Fitting a nanobody to an acidic surface of a UspA domain

A surface rich in carboxylates is difficult to bind, because acidic side chains are well hydrated and a partner must compensate for the water it displaces. The site considered here, on a UspA domain protein from Halobacteriales, mixes such groups with threonine, tyrosine and methionine. All structures and changes in binding described below come from computation, not from measurement.

The target sequence is: MYDRVLVPTDGSEGTNEAVTHAIDIAEQYGATLHTLYVVESTRSNETPDDDPLHRVQEAGQKAVDRIVKRAQDAGVTSVEATVTRGVPATEILTYVTEMEIDIAVMATAGRSGESRDLLGSISESVVRESPVPVLLVNVGEAV

The starting binder is a nanobody of 113 residues: DVQLVESGGGLVQPGGSLRLSCAASESSFSAYPMAWYRQGPGEQRELVAVISARGRTKYADSVKGRFTISRDNAKNMVYLLMSNLRPEDTAVYYCNRRYSEPWGQGTQVTVSS

Backbone model:
């Protein structure tokens, strides 16, 4: 049923539960796990090579690399990791269609987290326009 | 590393047509989306067209209705049929797997009278 599973990440703890579920799904179905980090650009007209955001791209790469390792340790044999630039919801939806993702797994907004409101906005936008199922994973409670 | 060889470029008059070819050396080619990009003089490389592993296509607005991307998975080939060419289509054209870094040398397309 699912051959390709996407879990977007912003590198925060708020995505950890979504990553866990995505890995479990990918392992159970023998699917390829895709993880995507979108570097949010405030000035998207600049070239990536000239952009002072190099440190943000490196942090994004480290975030996806950690997910790759977690997935491999859990027995997922096929993992694709991507860091790209753009508007997060737009890039996630583009990735879903171009890479022919079968299901996206995303965290909901955190009930106590402030930066998690931004992630909630992204999740809402993706759910609204996604051509594929979106599994929303509740972010851990503030306990 | 995948070797990607672009060919089919050349000099053509405005309104003309060219067919670009991309040969991939990797046998797993059919599992990945492939794309054509172009880079004009002094410009950034831009995405022109994408074809998914299953054959779904997407185009940049500037080329919609004029360019057609296709693939032959049995031969590990990707094509770009360019019709009604304009001077602004002048560029080096590159083929690559979507989101991949290694680039070939590209093939030059020059549209001039």
């Amino acid at each position: 049923m699912y051959d390709r599973v996407l879990v977007p990440t912003d590198g925060s703890e708020g995505t950890n539960e979504a990553v866990t579920h995505a890995i479990d799904i990918a392992e159970q179905y023998g699917a390829t796990l895709h993880t995507l980090y979108v570097v949010e650009s405030t000035r998207s007209n600049e070239t990536p090579d000239d952009d002072p955001l190099h440190r943000v791209q490196e942090a994004g790469q480290k975030a996806v690399d950690r997910i790759v390792k977690r997935a491999q340790d859990a027995g997922v044999t096929s993992v694709e990791a991507t860091v790209t630039r753009g508007v997060p919801a737009t890039e996630i939806l583009t990735y879903v269609t171009e890479m022919e993702i079968d299901i996206a797994v995303m965290a909901t907004a955190g009930r106590s987290g402030e930066s998690r409101d931004l992630l909630g906005s992204i999740s809402e936008s993706v759910v609204r326009e996604s051509p594929v199922p979106v599994l929303l994973v509740n972010v851990g409670e503030a306990v | 590393d995948v070797q990607l060889v672009e060919s089919g470029g050349g000099l053509v008059q405005p309104g003309g047509s060219l067919r670009l070819s991309c040969a991939a050396s990797e046998s797993s080619f059919s599992a990945y989306p492939m794309a054509w990009y172009r880079q004009g003089p002094g410009e950034q490389r831009e995405l022109v067209a994408v074809i998914s592993a299953r054959g779904r296509t997407k185009y940049a607005d500037s080329v919609k209705g004029r360019f057609t991307i296709s693939r032959d998975n049995a031969k590990n080939m990707v094509y770009l049929l360019m019709s009604n060419l304009r001077p602004e289509d002048t560029a080096v054209y590159y083929c690559n797997r979507r989101y991949s870094e290694p680039w070939g040398q590209g093939t030059q397309v020059t549209v001039s009278s």

Residues are numbered sequentially along each chain, not by an antibody scheme. Initially, the binder's Arg54, Lys58, Arg97 and Arg98 form salt bridges with the target's Asp3, Glu98, Glu80 and Glu98, respectively, while its Pro33, Val50 and Tyr99 provide packing. Each mutant is built on the best design so far and compared with it.

With Arg56 to Gly in CDR2 and Tyr99 to Glu in CDR3, predicted binding is far weaker than for the starting design. Arg56 only grazes target Glu100, whereas Tyr99 rests against the target's Thr82, Thr84, Tyr95 and Met99. The mutant has no reliable bound arrangement. Trading an aromatic ring for a carboxylate on an acidic surface is plausibly costly, although the substitutions are not separated.

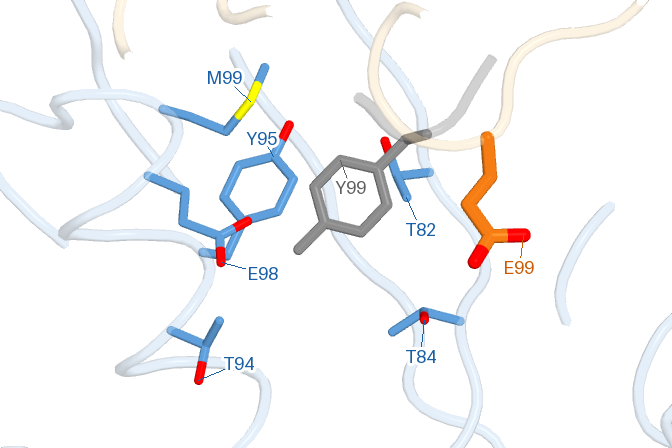
Tyr99 to Glu on the earlier pose, with the old side chain gray, the new one orange, and target residues, including Thr82, Tyr95 and Met99, blue. The close-ups each come from a single predicted structure, whose polar contacts are dashed; the text follows the consensus of the predictions, so the two can differ.

For Pro33 to Gly in CDR1 with Arg54 to Tyr in CDR2, binding is expected to fall steeply. Pro33 touches target Met99, while Arg54 pairs with target Asp3 and meets target Glu100 through packing and a backbone hydrogen bond. The mutant cannot be placed with confidence, perhaps because it gives up both nonpolar surface and a complementary charge.

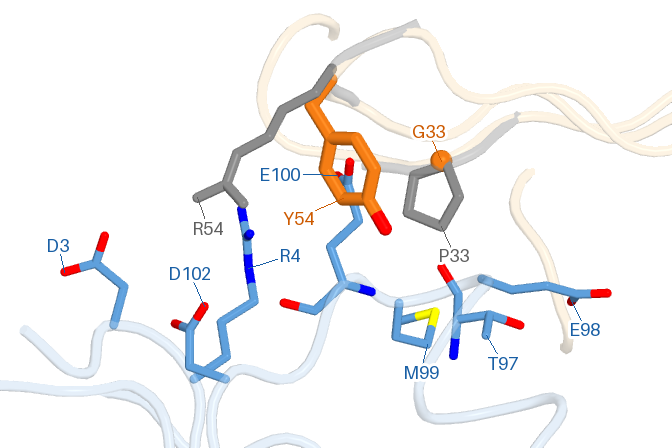
Arg54 to Tyr and Pro33 to Gly on the earlier pose, beside target Asp3, Met99 and Glu100.

The computed verdict on Ala31 to Gln in CDR1, Arg54 to His and Arg97 to His in CDR3 is much worse binding. Ala31 scarcely reaches target Arg4, but the arginines bridge to the target's Asp3 and Glu80. No dependable complex emerges. Histidine, shorter and mostly neutral, is probably a poor replacement in these ion pairs.

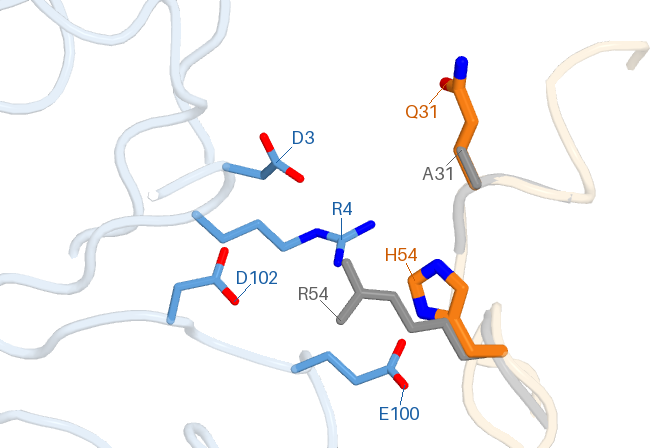
Arg54 to His and Ala31 to Gln on the earlier pose, near target Asp3, Arg4 and Glu100.

With Tyr99 to Asn alone, modelled binding is far weaker. The new contacts cannot be assigned, but here the loss traces to a single position. A small polar amide presumably cannot cover the target's Tyr95, Met99 and neighbouring threonines as the ring does.

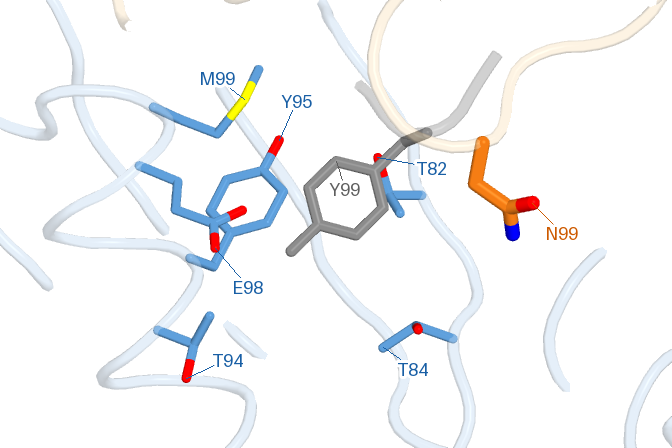
Tyr99 to Asn on the earlier pose, facing target Thr82, Thr84, Tyr95 and Met99.

For Ala31 to Ser, binding is expected to hold about level. Either side chain merely brushes target Arg4, so the added hydroxyl seems to have little to engage. The starting design remains the best design so far.

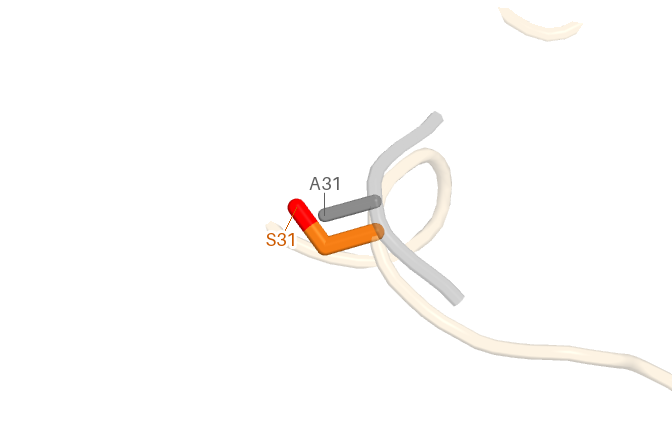
Ala31 to Ser, with no target residue near enough to draw.

The prediction for Tyr32 to Arg in CDR1, with Ser52 to Thr and Arg56 to Asp in CDR2, is improved binding. Where Tyr32 hardly meets target Glu80, Arg32 forms a salt bridge, and the binder's Arg97 loses its own bridge to that glutamate. Thr52 keeps the hydrogen bond and packing with target Glu100 and adds packing against target Glu98, while the binder's Lys58 gains a hydrogen bond to target Thr97. These gains apparently outweigh the like charge that Asp56 brings near target Glu100. All three substitutions are carried forward.

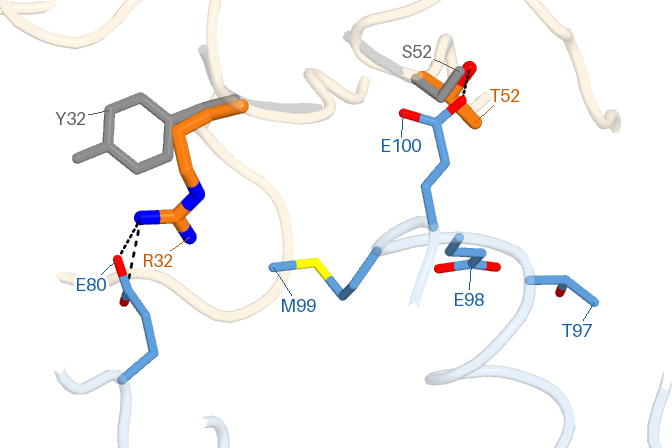
Ser52 to Thr and Tyr32 to Arg, with target Glu80, Glu98 and Glu100.

With Arg54 to Ser and Tyr99 to His in place, predicted binding is far weaker than for the new best design so far. In that design, Arg54 pairs with target Glu100, and Tyr99 lies against the target's Thr82, Tyr95 and Met99. The mutant's placement is uncertain; the lost charge, the smaller and more polar ring, or both may be responsible.

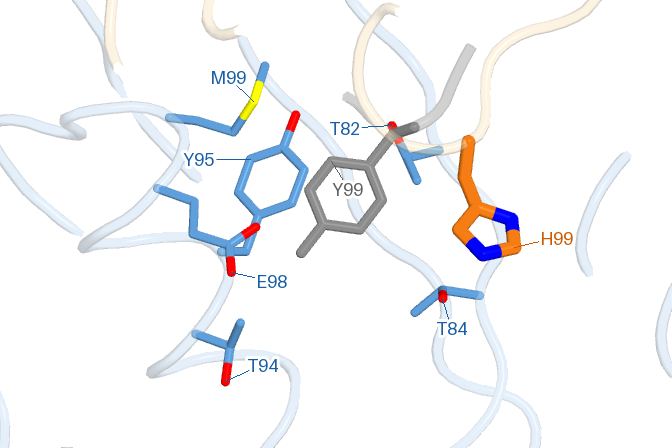
Tyr99 to His on the earlier pose, beside target Thr82, Tyr95 and Met99.

For Arg32 to Gly, Ala53 to Asp in CDR2 and Arg98 to Lys in CDR3, binding is expected to drop sharply. The arginines pair with the target's Glu80 and Glu98, and Ala53 makes a backbone hydrogen bond to target Glu100. No convincing arrangement is found afterwards. Removing a cation while adding an anion probably suits this acidic site badly, and the effect of lysine cannot be judged separately.

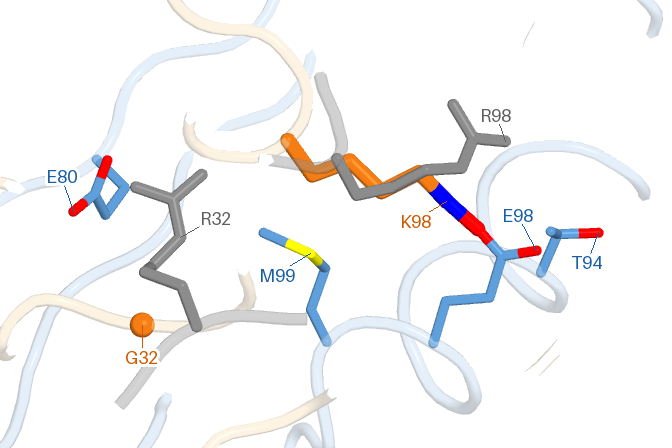
Arg98 to Lys and Arg32 to Gly, with target Glu80 and Glu98.

The computed verdict on Tyr99 to Thr is greatly worsened binding. The ring's packing on the target's Thr82, Tyr95 and Met99 gives way to no well-defined interface. Threonine retains a hydroxyl, which suggests that tyrosine's reach and broad face are what matter.

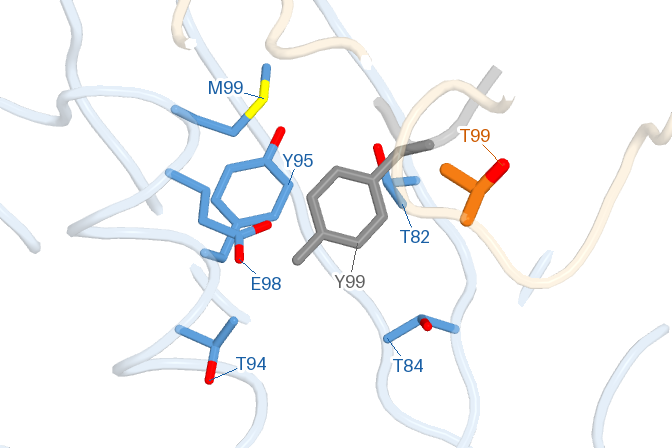
Tyr99 to Thr, near target Thr82, Tyr95 and Met99.

With Arg98 to Phe and Tyr99 to Ser, modelled binding is far weaker. Arg98 lies along target Glu98 and forms a salt bridge that phenylalanine cannot make, and serine lacks the ring that covers target Tyr95 and Met99. The mutant's contacts are unresolved. Given the single substitutions at binder position 99, losing tyrosine could be explanation enough.

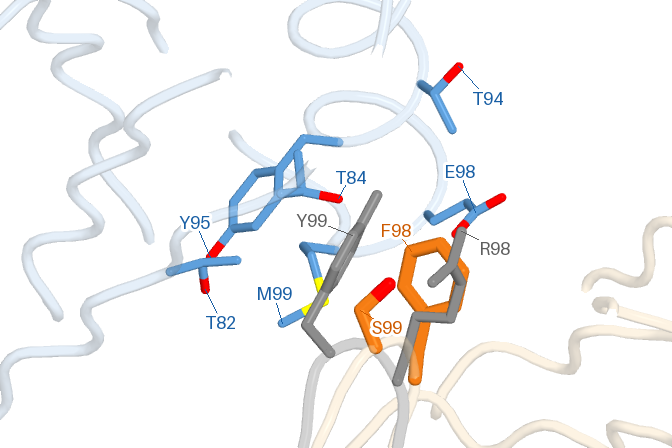
Tyr99 to Ser and Arg98 to Phe on the earlier pose, with target Tyr95, Glu98 and Met99.

For Thr52 to Glu, Ala53 to Arg and Arg54 to Lys, a large fall in binding is expected. The original CDR2 stretch hydrogen-bonds to target Glu100, whereas the mutant finds no trustworthy fit. Net charge is unchanged, so the likelier difficulties are added bulk or a carboxylate placed beside the target's Glu98 and Glu100.

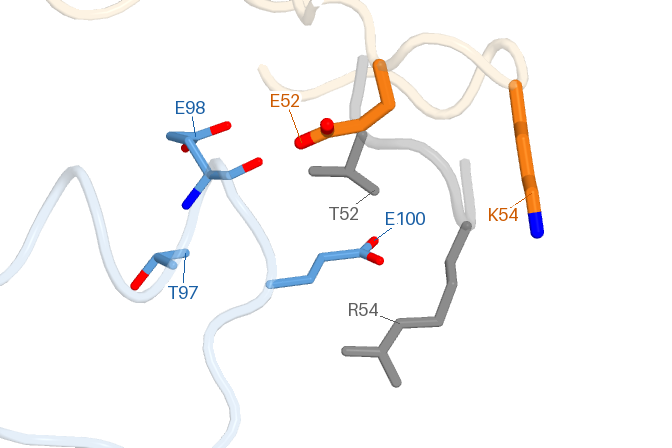
Thr52 to Glu and Arg54 to Lys, beside target Thr97, Glu98 and Glu100.

The prediction for Ser28 to Thr and Arg32 to Tyr in CDR1, with Glu101 to Gln in CDR3, is much worse binding. Ser28 and Glu101 have no persistent target contact, and the mutant cannot be positioned reliably. Suspicion falls on the loss of Arg32's bridge to target Glu80. The starting design may tolerate Tyr32 because its Arg97 engages that glutamate instead.

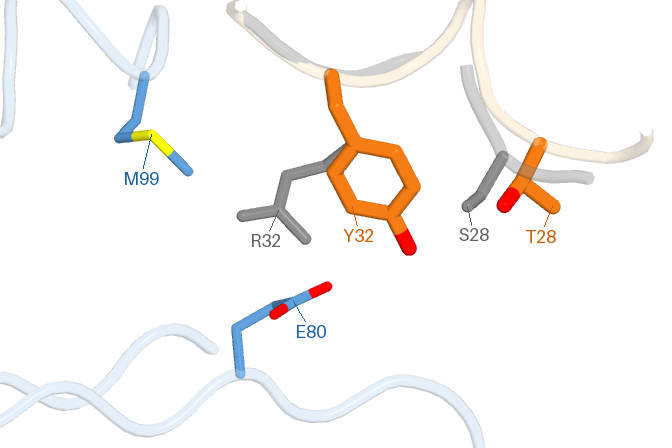
Arg32 to Tyr and Ser28 to Thr on the earlier pose, with target Glu80 and Met99.

With Thr52 to Gly and Lys58 to His in CDR2, predicted binding is stronger than for the best design so far. Gly52 gives up threonine's packing and hydrogen bond, and only skims target Glu100. His58 rests on the target's Thr97 and Glu98 without lysine's hydrogen bond or salt bridge, while the binder's Arg98 gains packing against target Met99. The loops may settle more comfortably, but the contacts do not fully explain the gain. Both substitutions are kept.

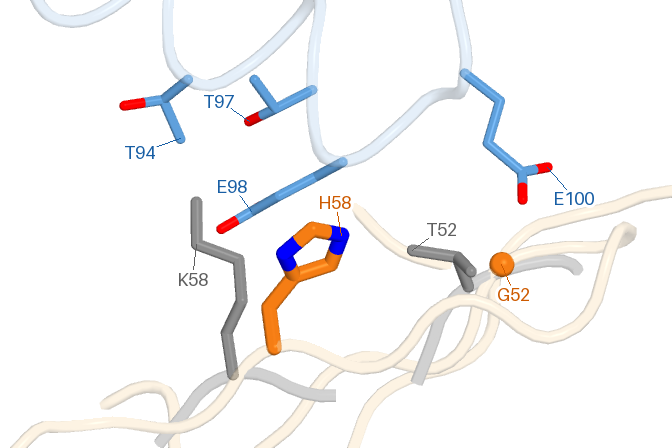
Lys58 to His and Thr52 to Gly, with target Thr97, Glu98 and Glu100.

For Ala31 to Asn, Pro33 to Leu and Ala53 to Lys, binding is expected to fall a long way. Ala31 is peripheral, but Pro33 sits against target Met99 and Ala53 has its backbone hydrogen bond to target Glu100. No credible complex results. Each replacement is larger, so crowding is a reasonable guess.

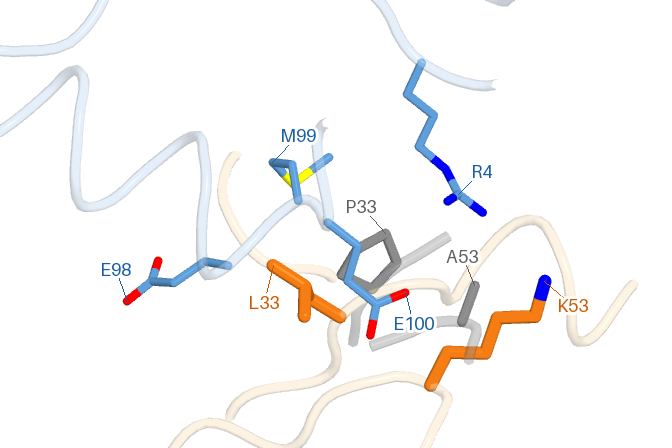
Pro33 to Leu and Ala53 to Lys, near target Arg4, Met99 and Glu100.

The computed verdict on Ser28 to Asp is essentially steady binding. Neither residue makes lasting contact with the target, which probably explains why the extra negative charge is tolerated. The substitution is not retained.

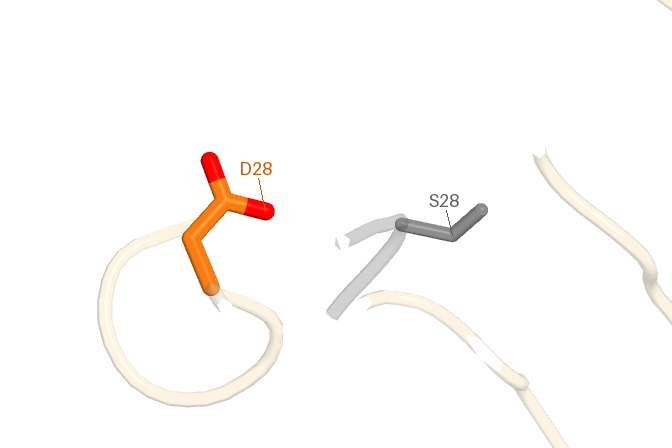
Ser28 to Asp, with the old binder laid onto the new pose and no target residue close enough to draw.

With Pro33 to Ala alone, predicted binding is stronger, and the substitution is kept. Both residues lie against target Met99, so the contacts offer no clear reason. Alanine may preserve a compact nonpolar contact while releasing proline's constraint on the backbone. Glycine would offer no side chain and leucine perhaps too much, although neither is tested alone.

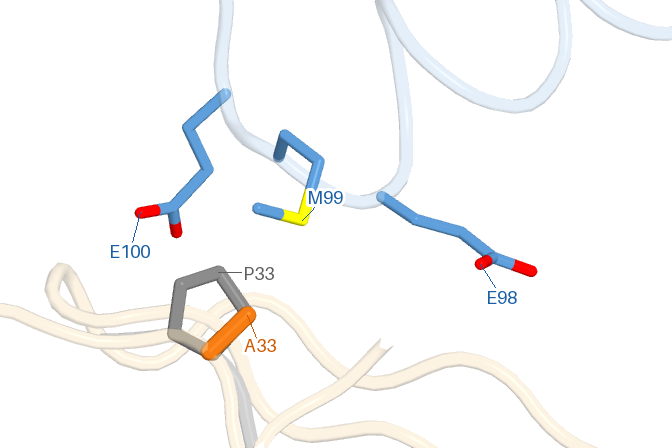
Pro33 to Ala, beside target Glu98, Met99 and Glu100.

This last mutant is the best design overall. It carries Tyr32 to Arg, Pro33 to Ala, Ser52 to Gly (by way of Thr), Arg56 to Asp and Lys58 to His. It is predicted to bind far better than the starting design, with moderate confidence in the modelled interface.

Its sequence is: DVQLVESGGGLVQPGGSLRLSCAASESSFSARAMAWYRQGPGEQRELVAVIGARGDTHYADSVKGRFTISRDNAKNMVYLLMSNLRPEDTAVYYCNRRYSEPWGQGTQVTVSS

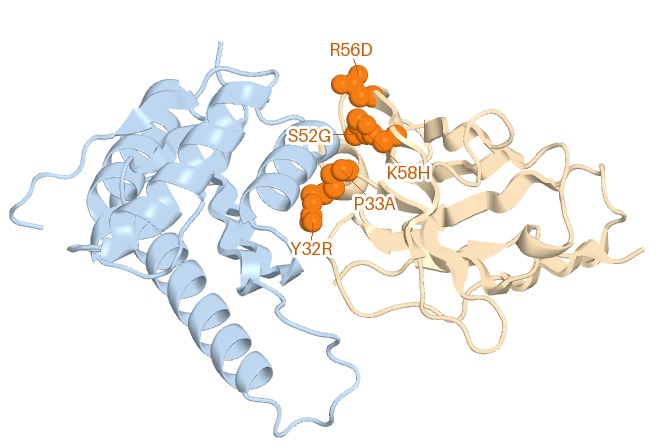
The whole final complex, with the target pale blue, the binder pale orange, and side chains that differ from the start as orange spheres.

The predictions favor a binder that combines an aromatic contact with well-placed arginines. Tyr99 covers the target's Thr82, Tyr95 and Met99, and every mutant that replaces it fares far worse, including those with asparagine or threonine alone. In the final model, Arg32 pairs with target Glu80, Arg54 with target Asp3 and Asp102, and Arg98 with target Glu98, although support for these arginines comes only from combined substitutions.

Between these anchors, the predictions favor small side chains: alanine at binder position 33 against target Met99 and, less certainly, glycine at 52 and alanine at 53, where CDR2 meets target Glu100. Histidine at binder position 58, introduced together with Gly52, suits the target's Thr97 and Glu98, so more positive charge is not always preferred. Binder positions 28 and 31 tolerate the modest single changes tried, without benefit. The changes to avoid in the binder are loss of the ring at 99, removal of the paired arginines, and probably bulk at 33 or large or charged side chains at 52 and 53.